A helical minibinder for a Rhodocyclales single-stranded DNA-binding protein

Our target is a single-stranded DNA-binding protein from Rhodocyclales, possibly just one domain of it. The site is a surface of strands and adjoining loops, where nonpolar side chains lie among charged ones.

Here is the target: MSAVQPIPSQSPQTTIKPGQVLVVGRCVSAKRQGQLYVHLIVMPAPDPYSSPATVEVLAKTRQADSEQDVRLLCRLGGYRRSYKSVDRETGEVRNVQTADNKLFLLED

And here is our 80-residue starting binder: GEEEIRDIHENARNIISMAEFFIDVARDNGATGFERRLKSLVAIFQALTKSDAEDLGERMGRAVDAFREVPDAMLTDPNQ

A model of the two together, with the target as the first chain:
């Protein structure tokens, strides 16, 4: 019954803030790698014409075991970097831009 | 131009935000070497956000390369 609205947080619509990604899928690997836990999550394809994506989620603690379904709210961090690429045949130098992205679990 | 400088400043701020996550991780694990390196890099990126020098792009590139090495090392070597 929506006639009484005591607090906005009870809205039926969950809003994902800019820069956040809700990762829903199946954990295929969750391992400590150095200082962090790295989770590999296979997300279902969004439609029949797309392939499932696999993403890494970095967290301070283990979030799942292999074969568990997960729902993880993450922050997408990222930055641009450039490197030089040289055409071996012509010696032509190109400045190539790329992005380094990481998904970080939002704790709490 | 001015747009390029603004883009570099935004990129530096993005890196600072990522670095803060890794600083917290290093602190939580007692990895004081990684923590110091990351804090030093944050100071470099902070200075880059205040600069409009002609060599800003080159300085940014070198700083980005140095930053890239630390998260990679933290994912492979827990002993700093």
């Amino acid at each position: 019954m929506s006639a009484v609205q005591p607090i906005p947080s009870q809205s039926p619509q969950t809003t994902i803030k800019p820069g956040q990604v809700l990762v829903v899928g199946r954990c295929v690997s969750a391992k400590r790698q150095g200082q962090l836990y790295v989770h590999l999550i296979v997300m279902p394809a969004p439609d029949p014409y797309s392939s499932p994506a696999t993403v890494e989620v970095l967290a301070k603690t283990r979030q799942a075991d292999s074969e568990q379904d997960v729902r993880l709210l993450c922050r997408l961090g990222g930055y641009r970097r450039s490197y030089k690429s040289v055409d071996r045949e012509t010696g032509e130098v190109r400045n190539v831009q790329t992005a380094d992205n990481k998904l970080f679990l939002l704790e709490d | 131009g001015e747009e390029e400088i603004r883009d570099i400043h935004e990129n530096a701020r993005n890196i600072i935000s990522m670095a803060e996550f890794f600083i917290d991780v290093a602190r939580d694990n007692g990895a004081t070497g990684f923590e110091r390196r990351l804090k030093s890099l944050v100071a470099i990126f902070q200075a880059l956000t205040k600069s409009d020098a002609e060599d800003l792009g080159e300085r940014m590139g070198r700083a980005v390369d140095a930053f890239r090495e630390v998260p990679d090392a933290m994912l492979t070597d827990p002993n700093q």

The binder meets the site with its first and third helices. Its M18, F21 and F22 together cover a patch around target L36 and F104, while its I15, V64 and F67 gather around target Y79.

Each design makes one substitution in the parent, the best binder so far. All the structures and effects we discuss are predictions, and none has been checked by experiment.

1. We begin in the first helix with F22K, a large predicted loss. The phenylalanine rests against target L36, K102 and F104; with lysine, the binder cannot be placed reliably. A charge probably suits this largely nonpolar patch poorly.

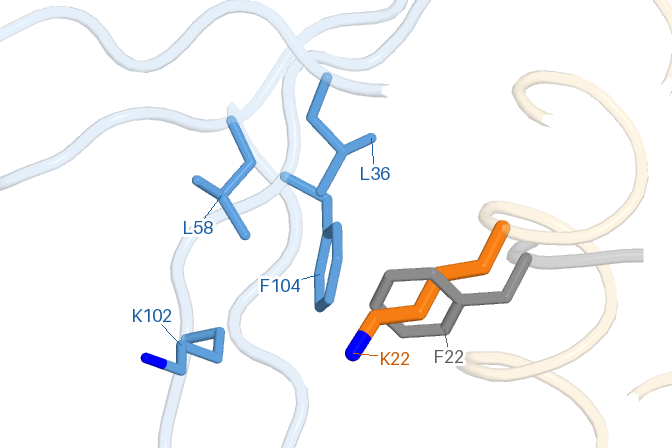
F22K beside target L36, K102 and F104, with the old side chain gray, the new one orange and target residues blue. The close-ups each come from a single predicted structure, whose polar contacts are dashed; the text counts only contacts that most of the models share.

2. With F22R, predicted affinity falls sharply. Again, no dependable complex emerges. Arginine has a flat end, but that charged group apparently cannot replace a nonpolar ring against target L36 and F104.

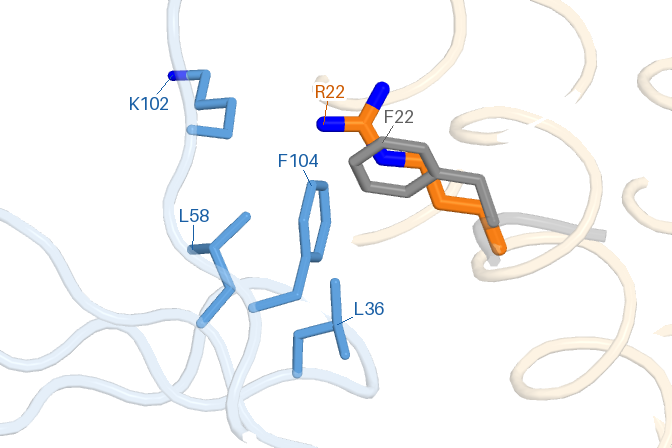
F22R beside target L36, K102 and F104.

3. Further along the helix, N29Y is predicted to weaken binding. Asparagine hydrogen-bonds to target R32 and to both the side chain and backbone of Q35. Tyrosine merely leans on Q35, and binder M74 and L75 lose their backbone bonds to that loop, suggesting that the ring disturbs a close polar fit.

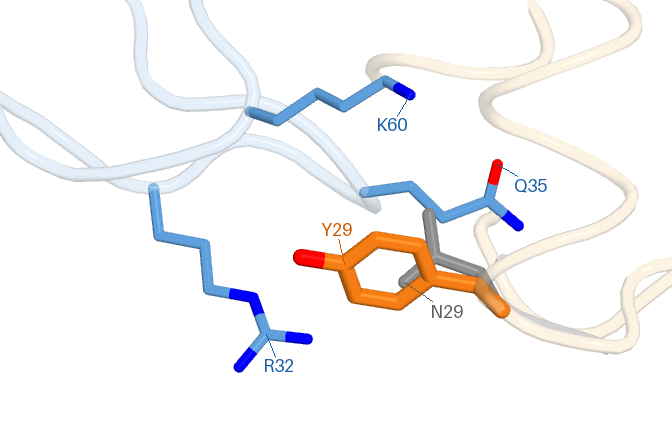
N29Y with target R32 and Q35.

4. In the third helix, G61D is predicted to be tolerated, without benefit. Glycine has no consistent partner, and aspartate only grazes target S82. We keep the parent.

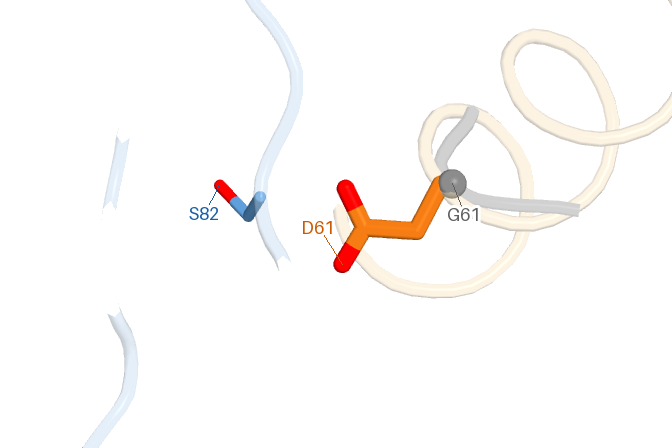
G61D near target S82.

5. Now F22H: the modelled interaction gets weaker. Histidine retains contact with target F104 but gives up L36 and K102, and binder R68 loses its salt bridge to target D100. A ring seems to rescue part of the packing, even if this one is smaller and more polar.

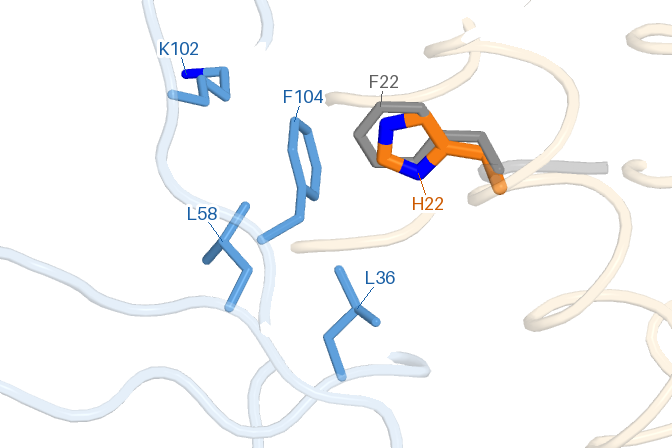
F22H beside target L36, K102 and F104.

6. At the end of the third helix, L75F brings a predicted loss. Phenylalanine keeps leucine's backbone hydrogen bond to target G34 and its contact with L36, and also reaches L58. Binder V64 loses touch with target R81, but the contacts do not clearly explain the decline.

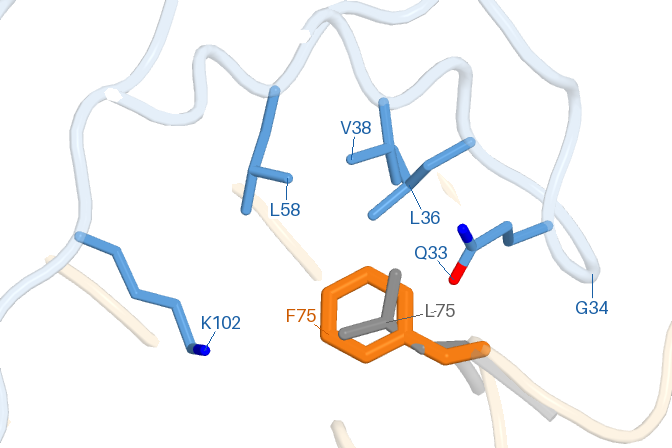
L75F with target G34, L36 and L58.

7. N29W is predicted to be very damaging. The binding arrangement becomes uncertain, so we have no new contacts to inspect. As with tyrosine, a bulky ring probably cannot reproduce asparagine's hydrogen bonds to target R32 and Q35.

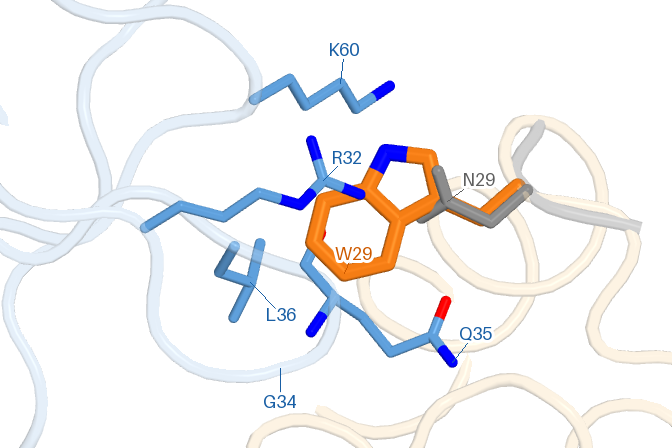
N29W overlaid on the parent's pose, near target R32 and Q35.

8. Earlier in the first helix, N14Y makes predicted affinity fall steeply. Asparagine only brushes target G78, yet tyrosine leaves the binder without a convincing placement. There may be too little room for a ring, though the contacts cannot establish that.

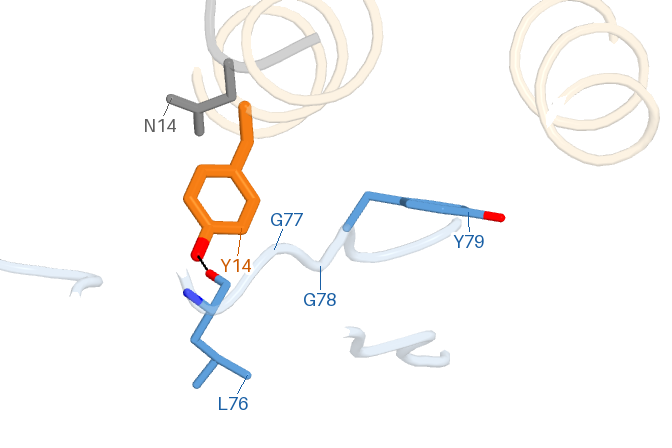
N14Y beside target G77, G78 and Y79.

9. With L75Y, predicted affinity rises. Tyrosine preserves leucine's contacts with target G34 and L36, extends across V38 and L58, and hydrogen-bonds to E56 and K102. Compare phenylalanine: the only difference is the hydroxyl, so those polar bonds probably make the ring worthwhile. Elsewhere, binder S17 gains a hydrogen bond to target R75, binder F21 shifts from target L36 to L58 and A59, and binder D28 loses its salt bridge to target K60. This design becomes the parent.

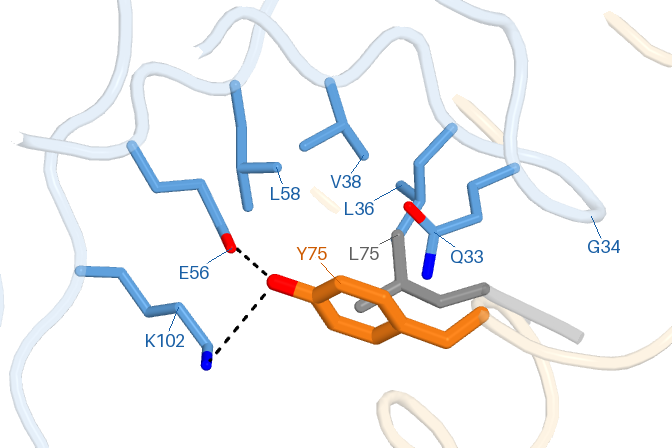
L75Y among target L36, V38, E56, L58 and K102.

10. In the loop after the third helix, D77S is predicted to weaken binding. Aspartate skims target G34 and Q35, whereas serine makes a backbone hydrogen bond to Q35. However, binder Y75 loses its packing against target E56, which may outweigh the new bond.

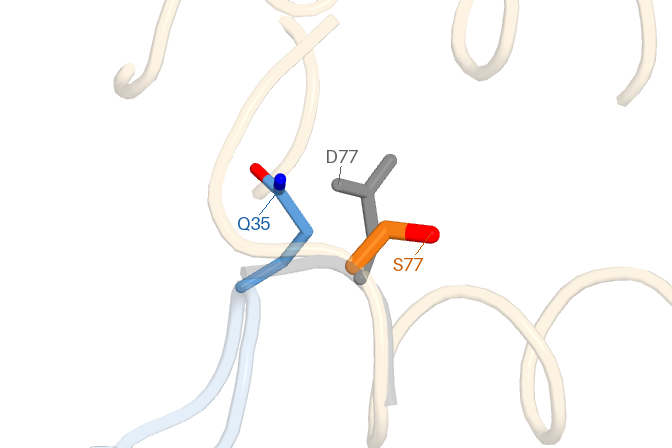
D77S beside target Q35.

11. Near the start of the first helix, D7E leaves predicted affinity about level. In this parent, aspartate hardly reaches target R80; the longer glutamate forms a salt bridge with it. Competition from water may limit that bridge's value, and we keep aspartate.

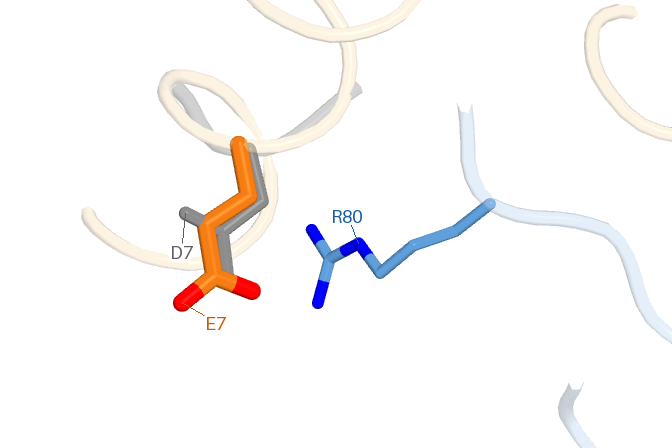
D7E beside target R80.

12. With F22M, the modelled interaction gets much weaker. The parent's phenylalanine lies against target L36, L58 and F104, while methionine yields no trustworthy complex. Being nonpolar is apparently insufficient here; the ring's shape seems to matter too.

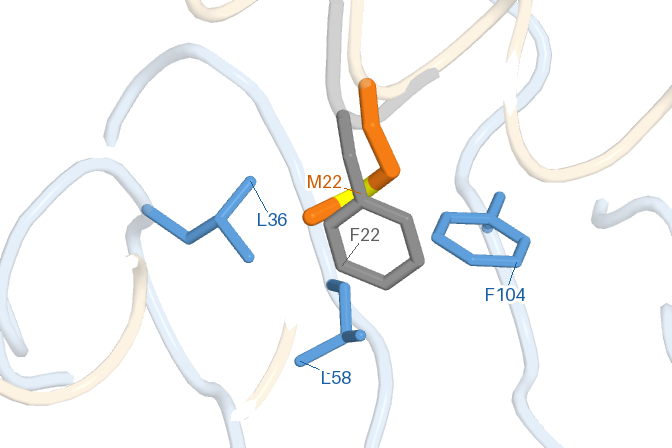
F22M with target L36, L58 and F104.

13. In the third helix, P71K is predicted to strengthen binding. Proline has no lasting target contact, whereas lysine forms a salt bridge with target D100. That pairing is a plausible cause, and removing proline may also help the helix. Contacts between binder F21 and target K60, and binder R68 and target Y79, disappear. We carry K71 forward alongside Y75.

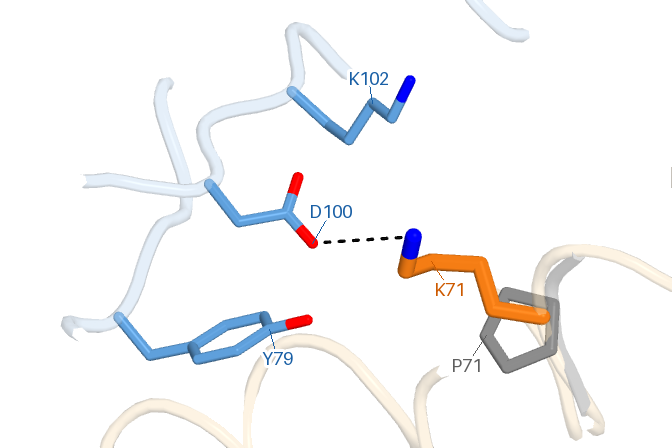
P71K near target Y79, D100 and K102.

14. We revisit D77S on this new parent, and predicted affinity hardly moves. Both residues make a backbone hydrogen bond to target Q35. Binder N79 gains a bond to that glutamine, while binder P78 loses contact with target G34. Aspartate stays, but notice that a substitution's effect can depend on its parent.

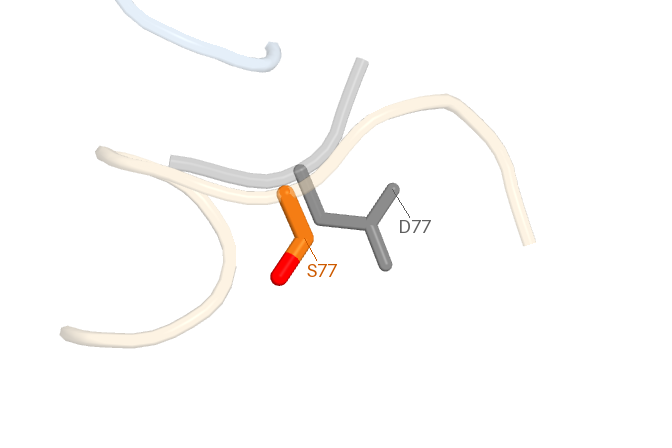
D77S, with no target residue close enough to be drawn.

15. Y75M gives a predicted loss. Methionine still touches target L36 and L58, but loses V38, the hydrogen bonds to E56 and K102, and the backbone bond to G34. Like leucine and phenylalanine, it lacks the polar tip this position seems to favor.

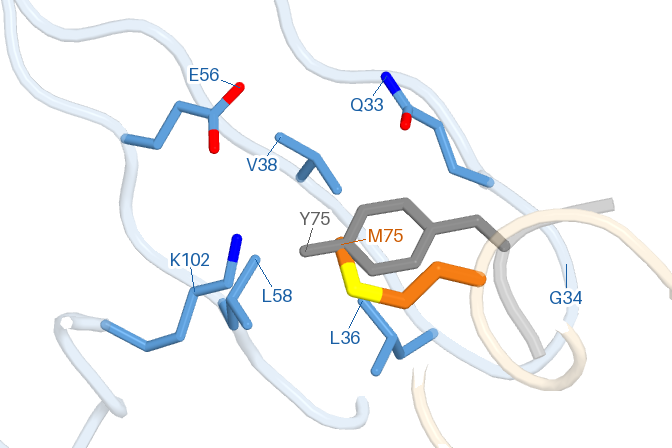
Y75M among target L36, E56, L58 and K102.

16. In the binder's tail, P78L is predicted to weaken binding greatly. Proline sits against target G34, with a backbone hydrogen bond to Q35; the leucine design has no reliable docking arrangement. Proline's rigidity may hold the tail in a suitable shape.

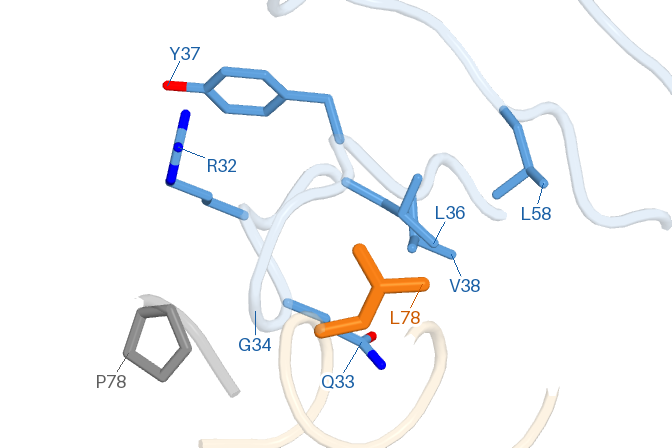
P78L overlaid on the parent's pose, near target Q33, G34 and L36.

17. N14L is predicted to be neutral. Where asparagine makes only glancing contact, leucine settles against target Y79, and binder E10 gains a salt bridge to target R80. Leucine seems easier to accommodate than tyrosine, but the added contacts bring no clear advantage, so the parent stands.

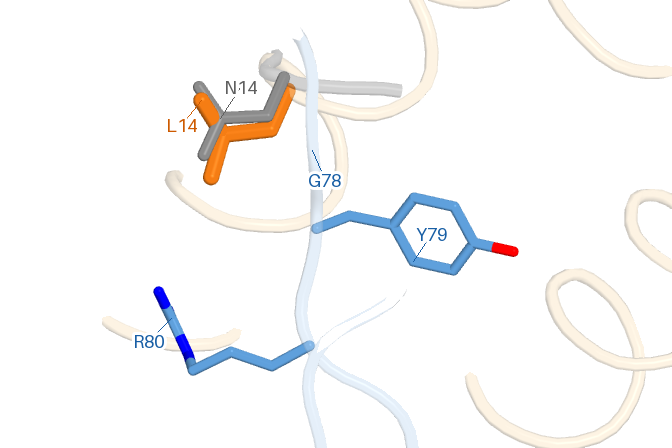
N14L beside target G78, Y79 and R80.

18. With R68K in the third helix, the modelled interaction is essentially unchanged. Either residue lies against target R81, putting positive charges close together. Any repulsion presumably persists, and we retain arginine.

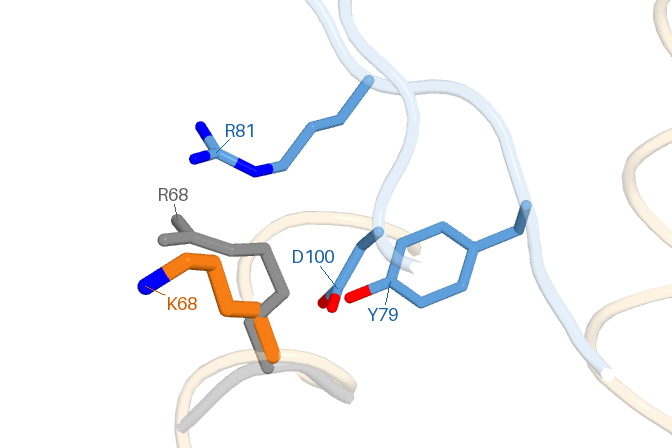
R68K near target Y79, R81 and D100.

Our best design is therefore number 13, which combines L75Y and P71K for a large predicted gain over the start.

Here is its sequence: GEEEIRDIHENARNIISMAEFFIDVARDNGATGFERRLKSLVAIFQALTKSDAEDLGERMGRAVDAFREVKDAMYTDPNQ

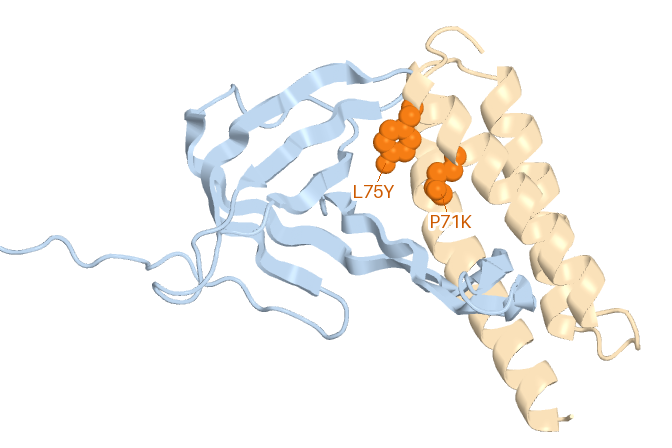
The final complex, with the target pale blue, the binder pale orange and the substituted side chains, K71 and Y75, as orange spheres.

So what does this target want? The predictions favor a nonpolar centre, with binder M18, F21 and F22 covering the patch around target L36, L58 and F104, and binder I15, V64 and F67 against target Y79. Of these binder positions only 22 is varied, and phenylalanine outperforms every alternative tried.

Around that centre, they favor specific polar partners: tyrosine at binder position 75 for target E56 and K102, lysine at 71 for target D100, and a compact asparagine at 29 for target Q35. Proline at binder position 78 suits the same target loop.

They argue against positive charges, histidine or methionine at binder position 22, bulky rings at 14 and 29, purely nonpolar side chains at 75, and leucine at 78. Extra contacts at the edge, as at 7 and 14, need not raise predicted affinity.